# Substitutions in an antibody Fv against an HMA domain protein

The target is an HMA domain-containing protein from Bacteroidota, and its sequence here may represent just one domain. The site is a largely helical surface bordered by a loop and a strand.

Target sequence: MKKNYELQGMSCAGCVNTVKNVLLQLPGIEDAEIHLHPQSALLTMSEPIDIGELQDQLNKVGNYMIKEVVFQYSKSKIR

Starting antibody Fv: VH: QVQLQESGPGLVKPSETLSLTCAVSGYSISSGGAWGWIRQPPGKGLEWIGSIVNGKHTFYNPSLKSRVTISVDTSKNQFSLKLSSVTAADTAVYYCAGIDRRTQSIDNWGQGTLVTVSS VL: QSVLTQPPSVSAAPGQKVTISCSGSSSNIGRLGVSWYQQLPGTAPKKLIYDNNKRPSGIPDRFSGSKSGTSATLGITGLQTGDEADYYCGTSFIDDPNVFGGGTKLEIK

Here is the predicted structure of the unmutated complex.
Amino acid sequence: MKKNYELQGMSCAGCVNTVKNVLLQLPGIEDAEIHLHPQSALLTMSEPIDIGELQDQLNKVGNYMIKEVVFQYSKSKIR
Amino acid sequence: QVQLQESGPGLVKPSETLSLTCAVSGYSISSGGAWGWIRQPPGKGLEWIGSIVNGKHTFYNPSLKSRVTISVDTSKNQFSLKLSSVTAADTAVYYCAGIDRRTQSIDNWGQGTLVTVSS
Amino acid sequence: QSVLTQPPSVSAAPGQKVTISCSGSSSNIGRLGVSWYQQLPGTAPKKLIYDNNKRPSGIPDRFSGSKSGTSATLGITGLQTGDEADYYCGTSFIDDPNVFGGGTKLEIK
């Protein structure tokens, strides 16, 4: 399954590769797309991974923050 | 039980490409995993070359990155190393390795193959 | 060149104890699990310790590991002549070019 996350703390393209590499060390992550603008991660996971585990993994390589994306339902469009 | 075996030429000429293959038995590479290459110049220490995760995500030693390619052939259950533009400094015993993704330690080592770079 | 620093050699008599140090930094040993590998003469290395202090199945408990701050230590008690080998510390396989220490030769005299 794919899930999008907010990231904070990346300052350059080198940070993108570092975050990608460390997240891919988690056995349940099959793919990781890391973006700067906006700072975000699209993770392809074979099983659900707790946000705390993702944060613990990022802590190994720097002061990066990861948060779940919070959606607010929009009303139906008027046609 | 996972077993790894290196194969490839033992002698490579300067400026050419060193090419090695690691045959994996007891585990299907198509199931994923982390696979790597490590080398050891004669009488010297171990040097990590790089790894491939889930058959597509590569991680290379920055000092070698411009010359290294690691790839997987799932139909043969093998992964490979190519190191371009070799010099005498690339003479070493080359090991293939099975890496535990959780612990980031090496569970399995091949027996090693000496590659000599010489005219 | 390794950023993980080990003594080049140590020596001890059979039956004695030795420790082998591995000095790093807050960005490697301070944050990452440490592993130890034994390389007997003419053979491939094998894992002795992972996650700082855990032994794989088949490794006797006279091999131990510990970590404090930015340093890790391999301890070997009850030294046997068959323990004469090179010992390497290592950390994570990420974009760090210095995954292994320089190695320590253990001589049994």
């Amino acid at each position: 399954m794919k899930k999008n996350y907010e990231l904070q703390g990346m300052s350059c393209a080198g940070c993108v590769n570092t975050v990608k590499n460390v997240l891919l060390q988690l056995p349940g992550i099959e793919d990781a797309e890391i973006h700067l603008h906006p700072q975000s991660a699209l993770l392809t996971m074979s099983e659900p991974i707790d946000i705390g585990e993702l944060q613990d993994q990022l802590n190994k390589v720097g002061n990066y923050m990861i948060k779940e994306v919070v959606f607010q339902y929009s009303k139906s469009k008027i046609r | 039980q996972v077993q790894l075996q290196e194969s490839g030429p033992g002698l490579v000429k300067p400026s050419e490409t060193l090419s090695l293959t690691c045959a994996v038995s007891g585990y299907s590479i198509s199931s994923g995993g982390a696979w790597g290459w490590i080398r050891q110049p004669p009488g010297k220490g171990l040097e990590w070359i790089g790894s491939i995760v889930n058959g597509k995500h590569t991680f290379y030693n920055p000092s070698l990155k411009s010359r290294v390619t690691i790839s997987v052939d799932t139909s043969k259950n093998q992964f490979s190393l190519k190191l371009s533009s070799v010099t005498a400094a690339d003479t070493a015993v080359y090991y293939c390795a099975g890496i535990d993704r959780r612990t980031q330690s090496i569970d399995n080592w091949g027996q090693g193959t000496l590659v000599t770079v010489s005219s | 060149q390794s950023v993980l620093t080990q003594p080049p050699s140590v020596s001890a008599a059979p039956g004695q104890k030795v420790t082998i140090s591995c000095s790093g930094s807050s960005s490697n040993i301070g944050r990452l699990g440490v592993s130890w590998y034994q390389q007997l003469p003419g053979t491939a290395p094998k894992k002795l310790i992972y996650d700082n202090n855990k032994r794989p199945s088949g490794i006797p408990d006279r091999f131990s590991g510990s970590k404090s701050g930015t340093s890790a230590t391999l301890g070997i008690t009850g030294l046997q002549t068959g323990d004469e080998a090179d010992y390497y510390c290592g950390t994570s396989f990420i974009d760090d070019p210095n995954v292994f220490g320089g190695g320590t030769k253990l001589e049994i005299k």

HC and LC mark the antibody's heavy and light chains, each numbered sequentially; residues without either label belong to the target. All structures and changes in binding described here come from computation, not from measurement.

At the start, CDR-H2 lies against Asn21, Leu24 and the stretch from Ile29 to Asp31. CDR-H3 and CDR-L3 meet at Gln25, while CDR-L1 reaches Lys60.

## Trial 1

The HC receives serine in place of Ala34, arginine in place of Lys56 and phenylalanine in place of Gln104, and the LC receives leucine in place of Asp95. The result is a large predicted gain, and this variant becomes the current lead.

HC Gln104 lay against Gln25 and hydrogen-bonded to it. In a shifted pose, HC Phe104 spans Val22, Gln25 and Lys60, plausibly because a ring suits valine and the nonpolar stems of the other two. HC Arg56 trades the lysine's salt bridge with Asp31 for a hydrogen bond to the Glu30 backbone. HC Ser34 and LC Leu95 only graze the target. Other hydrogen bonds rearrange too, and no single substitution can take the credit.

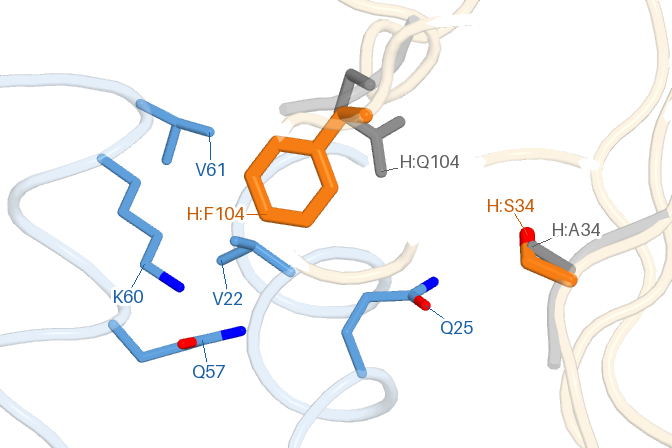
Phenylalanine in place of HC Gln104 and serine in place of HC Ala34 appear near Val22, Gln25 and Lys60, with the overlaid old side chains gray, new ones orange and target residues blue. Only one of the repeated predictions is pictured each time, with dashes for its possible hydrogen bonds; the description keeps to bonds found in a majority of the models.

## Trial 2

The HC takes histidine in place of Arg56, asparagine in place of Phe59, tryptophan in place of Arg102 and threonine in place of Phe104. Together they are expected to hurt greatly.

No reliable pose emerges, so the new contacts are unknown. HC Phe59 had covered Lys20, Asn21 and Leu24, and exchanging both it and HC Phe104 for small polar residues probably removes much of the packing.

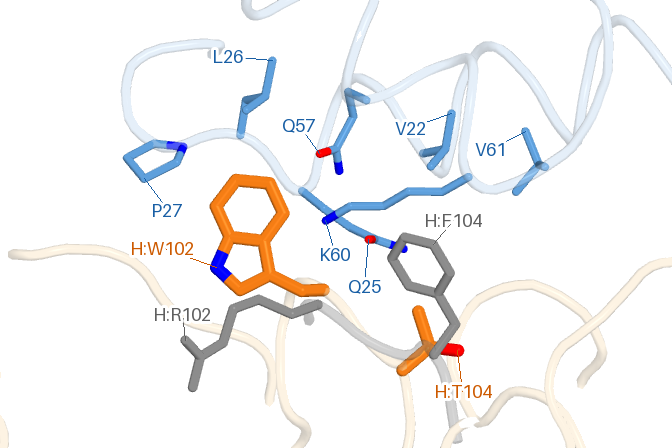
Tryptophan in place of HC Arg102 and threonine in place of HC Phe104 are shown with Val22, Gln25 and Lys60.

## Trial 3

This trial puts isoleucine in place of HC Arg102, tyrosine in place of HC Phe104, isoleucine in place of LC Leu32 and tyrosine in place of LC Asp96. A large predicted loss follows.

In the current lead, LC Leu32 rests on Val61 and LC Asp96 hydrogen-bonds to Asn17. Disturbing these, or bringing a hydroxyl near Val22, could be costly, but the variant's placement is too uncertain to tell.

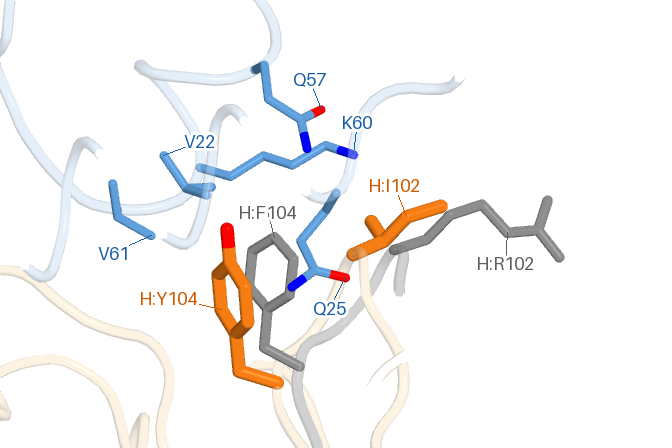
Tyrosine in place of HC Phe104 and isoleucine in place of HC Arg102 are overlaid on the earlier pose, near Val22, Gln25 and Lys60.

## Trial 4

Threonine in place of HC Arg101, tryptophan in place of HC Phe104 and glutamine in place of LC Asp96 are expected to hurt severely.

The antibody adopts a different pose, with HC Thr101 at Ile51 and Glu68, HC Trp104 on Met65 and Lys67, and LC Gln96 bonded to Asn63. Threonine is probably too short to reproduce the arginine's hydrogen bonds to Gln25 and the Leu24 backbone, and tryptophan may crowd the original site.

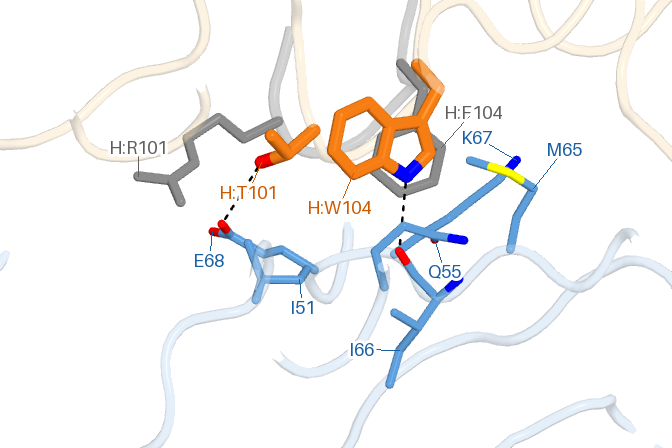
Tryptophan in place of HC Phe104 and threonine in place of HC Arg101 appear with Ile51, Met65, Lys67 and Glu68, the old binder superimposed.

## Trial 5

With tyrosine in place of HC Asn54, glycine in place of HC Arg102 and arginine in place of LC Leu32, the predicted loss is large.

The variant cannot be placed with confidence. It gives up the amide that bonded to the Leu24 backbone and puts a charge where leucine met the nonpolar Val61. Either could contribute, as could a more flexible CDR-H3.

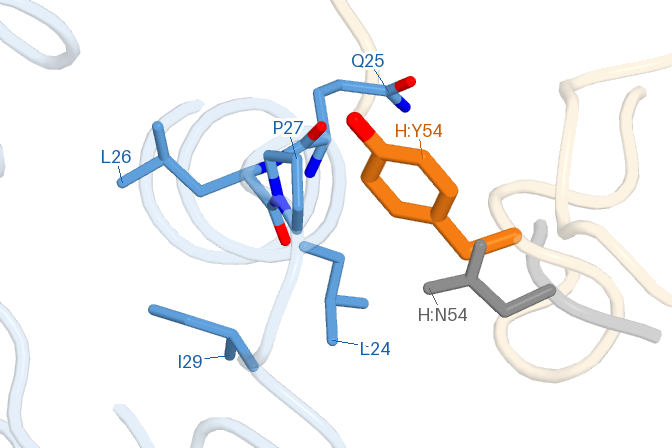
Tyrosine in place of HC Asn54 is laid onto the earlier pose beside Leu24, Pro27 and Ile29.

## Trial 6

Next come asparagine in place of HC Ser34, isoleucine in place of LC Arg31 and tyrosine in place of LC Phe93. These are expected to hurt considerably.

The first two positions touch the target only lightly, before and after, while LC Tyr93 gains packing against Val61. The contacts do not explain the loss.

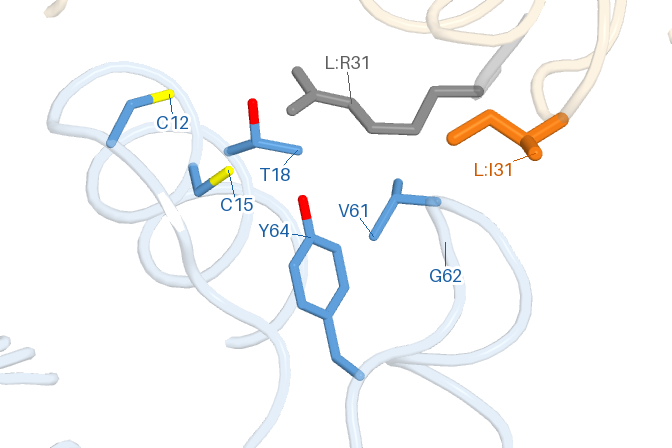
Isoleucine in place of LC Arg31 is shown with Thr18, Val61, Gly62 and Tyr64.

## Trial 7

Tyrosine in place of HC Ser34, arginine in place of HC His57 and tyrosine in place of HC Phe59 bring a steep predicted loss.

HC His57 had fitted against Leu24 and Asp31 while bonding to the Glu30 backbone, with HC Phe59 also on Leu24. All three replacements are larger, so crowding is plausible, although there is no dependable pose to confirm it.

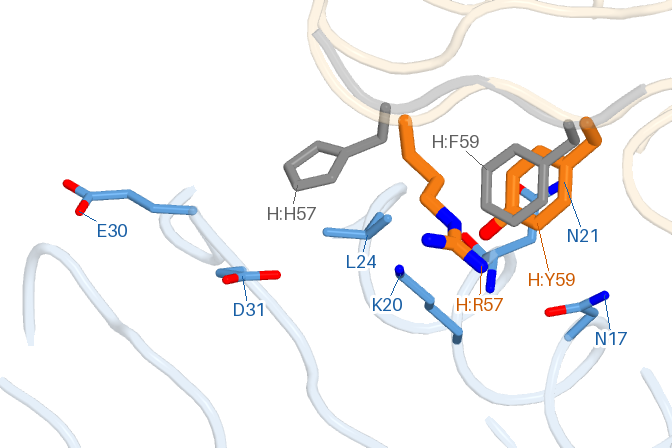
Arginine in place of HC His57 and tyrosine in place of HC Phe59 are overlaid on the earlier pose by Lys20, Leu24 and Asp31.

## Trial 8

A single substitution, lysine in place of LC Pro97, is expected to help, and the variant becomes the current lead.

Neither residue keeps a contact with the target, but nearby LC Ile94 gains a hydrogen bond from its backbone to Asn21. Proline restricts backbone geometry, so removing it may let CDR-L3 settle more favorably.

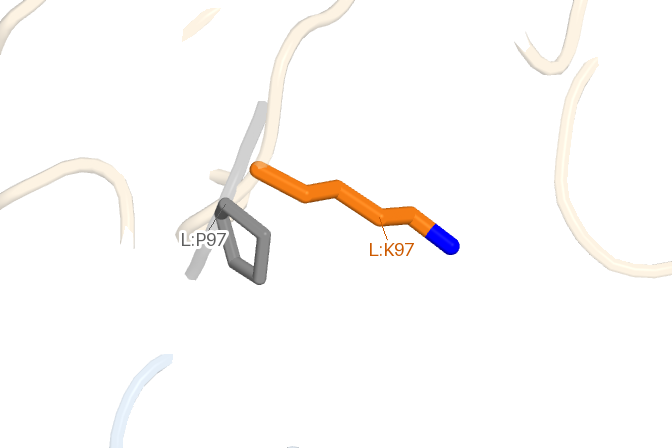
Lysine in place of LC Pro97 is shown with no target residue near enough to draw.

## Trial 9

Isoleucine in place of HC Asn54 causes a large predicted loss by itself.

The asparagine hydrogen-bonded to the Leu24 backbone. Isoleucine is similar in length, but its branched hydrocarbon side chain cannot make that bond. The pose becomes uncertain, suggesting that this small polar contact helps locate CDR-H2.

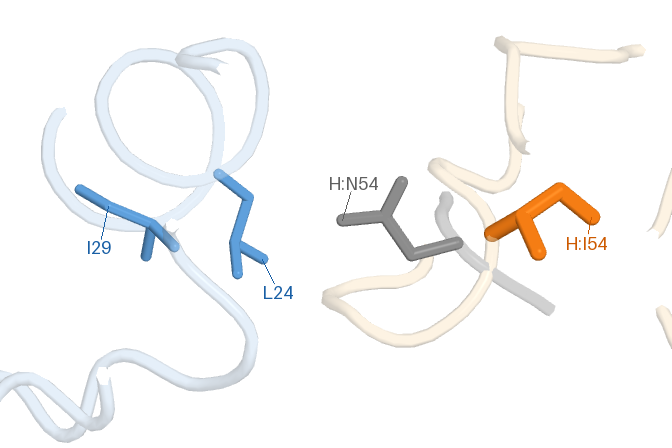
Isoleucine in place of HC Asn54 is laid onto the earlier pose next to Leu24 and Ile29.

## Trial 10

Putting asparagine in place of LC Phe93 is expected to hurt greatly.

Both residues merely brush Asn21, and the differences lie elsewhere. HC Arg101 loses its bond to Gln25, HC Phe104 its packing on Val22, and LC Leu32 its packing on Val61, although HC His57 gains a bond to Asp31. The ring may therefore support the neighboring loops.

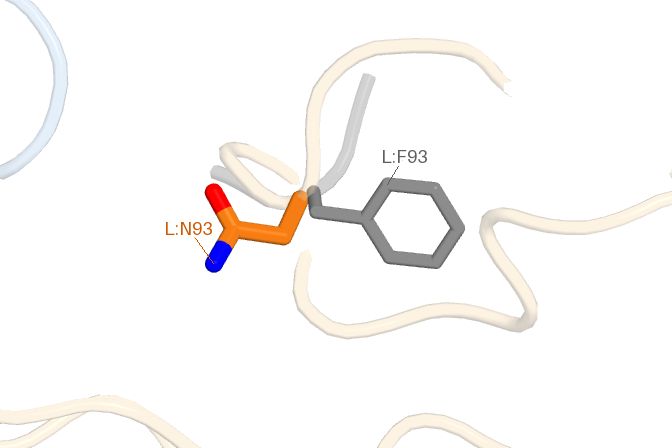
Asparagine in place of LC Phe93 is shown with no target residue in drawing range.

## Trial 11

Tyrosine in place of HC Arg101, leucine in place of HC Phe104 and glycine in place of LC Ile94 give a predicted loss.

HC Tyr101 lies along Gln25, Leu26 and Pro27 and bonds through its backbone to Gln57 and Lys60, but the arginine's bonds to Leu24 and Gln25 are gone. HC Leu104 keeps Val22 and Lys60 without Gln25. LC Gly94 retains the backbone bond to Asn21 but has no side chain to cover Asn21, Val22 and Val61. The new contacts apparently fail to compensate.

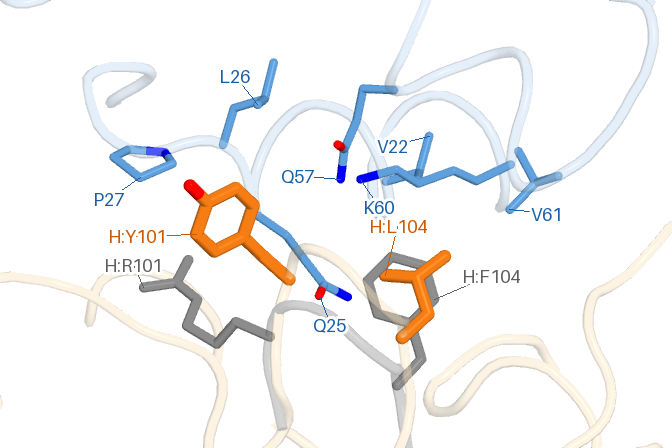
Tyrosine in place of HC Arg101 and leucine in place of HC Phe104 appear with Val22, Gln25, Pro27 and Lys60.

## Trial 12

Asparagine in place of HC Ser30, threonine in place of HC Ser105 and isoleucine in place of LC Arg31 leave predicted binding essentially unchanged, so the current lead stays.

Neither HC position engages the target steadily, before or after. LC Ile31 exchanges the arginine's packing on Gly62 for glancing contact with Lys60, Val61 and Gly62.

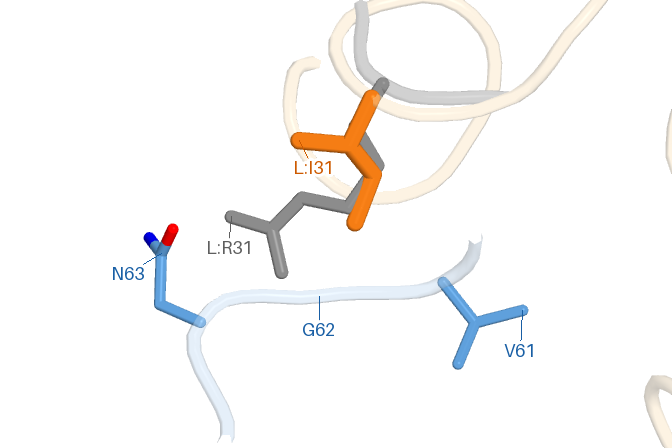
Isoleucine in place of LC Arg31 is drawn beside Val61, Gly62 and Asn63.

## Trial 13

This variant has phenylalanine in place of HC Arg102, isoleucine in place of HC Phe104 and proline in place of LC Ile94. It shows a large predicted loss.

No trustworthy pose is found. HC Phe104 and LC Ile94 both covered Val22, so that patch may suffer twice. Proline also lacks a backbone NH and could disturb the bond to Asn21.

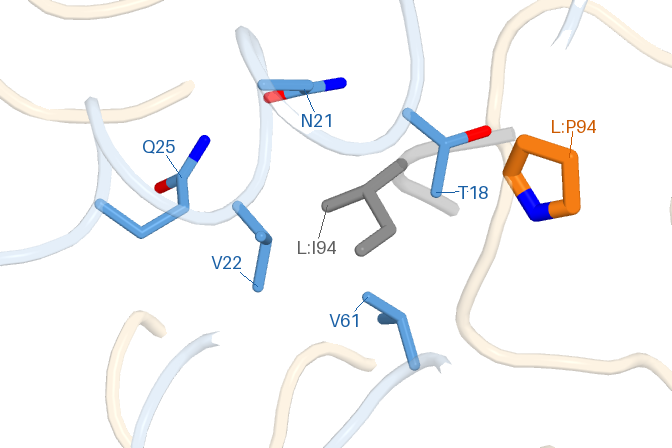
Proline in place of LC Ile94 is overlaid on the earlier pose among Asn21, Val22 and Val61.

## Trial 14

Asparagine in place of HC Ser30 and isoleucine in place of LC Arg31 return, now with leucine in place of HC Ile99. The combination is expected to help and becomes the current lead.

Neither HC position makes lasting target contact, and LC Ile31 again skims Lys60 to Gly62. CDR-L3, however, trades hydrogen bonds for packing. LC Phe93 meets Gln25, and LC Ile94 adds Thr18 and Gln25 while losing its bond to Asn21; LC Asp96 leaves Asn17. Comparison with trial 12 suggests an indirect effect of HC Leu99, unless HC Thr105 masked a benefit there.

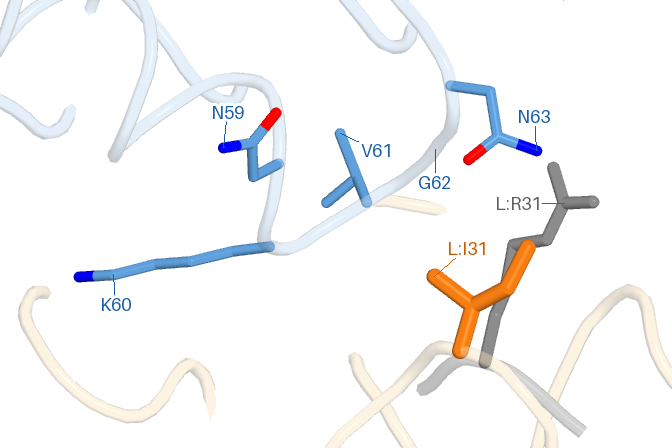
Isoleucine in place of LC Arg31 appears alongside Lys60, Val61 and Gly62.

## Trial 15

Histidine in place of HC Arg56, tryptophan in place of HC Arg102 and serine in place of LC Phe93 are expected to hurt badly.

In the current lead, HC Arg102 bonds through its backbone to Lys60, and HC Arg56 only grazes Glu30 and Asp31. The variant's pose is unresolved, but removing the LC Phe93 ring, now on Gln25, is a likely contributor given trial 10.

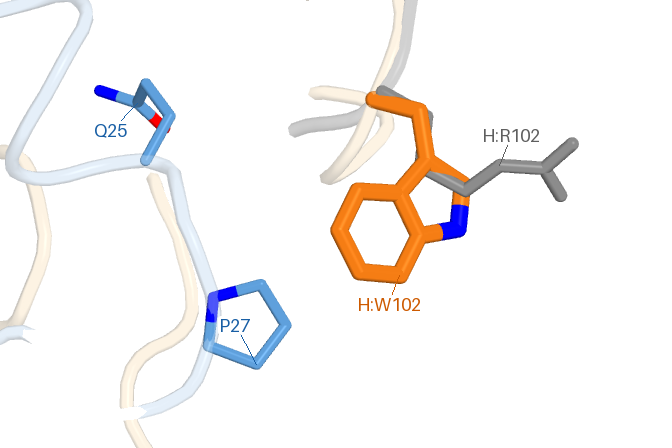
Tryptophan in place of HC Arg102 is laid onto the earlier pose near Gln25 and Pro27.

## Trial 16

Valine in place of HC Asn54 and serine in place of HC Phe104 accompany leucine in place of LC Ile31 and serine in place of LC Ile94. The predicted loss is large.

Valine cannot supply the asparagine's hydrogen bond, now to the Ile29 backbone, and two serines offer little to cover Val22 and Gln25. Without a credible pose, these explanations remain inferences.

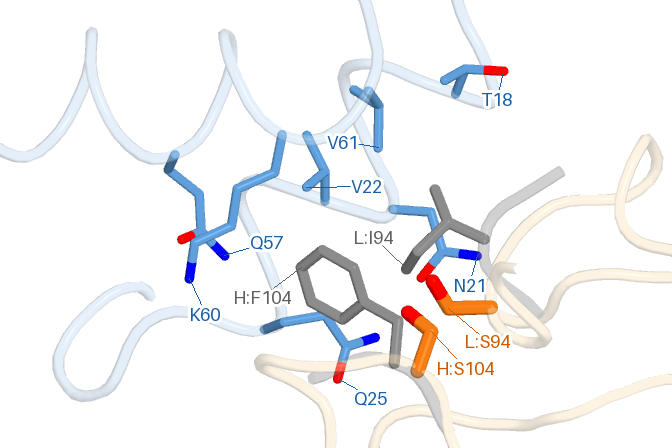
Serines in place of LC Ile94 and HC Phe104 are overlaid on the earlier pose with Thr18, Val22, Gln25 and Val61.

## The resulting design

The best design overall is that of trial 14, a large predicted gain over the start. It carries HC Asn30, Ser34, Arg56, Leu99 and Phe104, together with LC Ile31, Leu95 and Lys97.

Final sequence: VH: QVQLQESGPGLVKPSETLSLTCAVSGYSINSGGSWGWIRQPPGKGLEWIGSIVNGRHTFYNPSLKSRVTISVDTSKNQFSLKLSSVTAADTAVYYCAGLDRRTFSIDNWGQGTLVTVSS VL: QSVLTQPPSVSAAPGQKVTISCSGSSSNIGILGVSWYQQLPGTAPKKLIYDNNKRPSGIPDRFSGSKSGTSATLGITGLQTGDEADYYCGTSFILDKNVFGGGTKLEIK

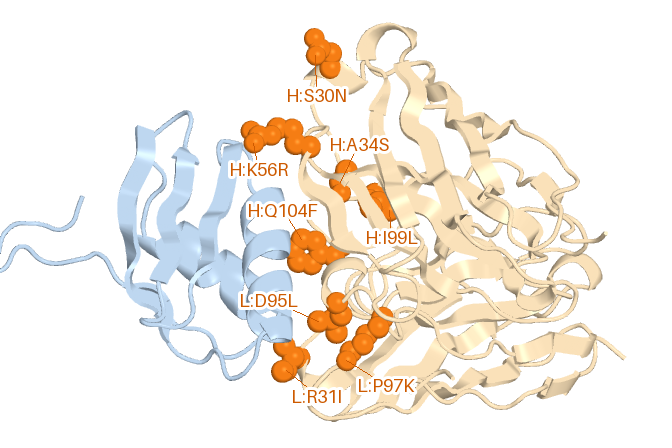
The whole final complex shows the target in pale blue, the binder in pale orange and side chains that differ from the start as orange spheres.

## What the target wants

The predictions favor nonpolar packing on the helices around Val22, Gln25, Lys60 and Val61, supplied by HC Phe104, LC Ile94 and LC Leu32. Around Leu24 they favor HC Val53 and the rings of HC His57 and HC Phe59. Polar side chains belong where the target's backbone is accessible: compact HC Asn54 at Ile29, HC His57 at Glu30 and long HC Arg101 at Leu24 and Gln25. Loop support also seems to matter, with phenylalanine preferred at LC 93 and lysine over proline at LC 97.

The clearest things to avoid, each tested alone, are nonpolar isoleucine at HC 54 and small, polar asparagine at LC 93. The predictions also disfavor every variant that replaces HC Arg101, HC Arg102, HC Phe104, LC Leu32, LC Ile94 or the two CDR-H2 rings, although those substitutions always come in combination and their separate costs are unknown.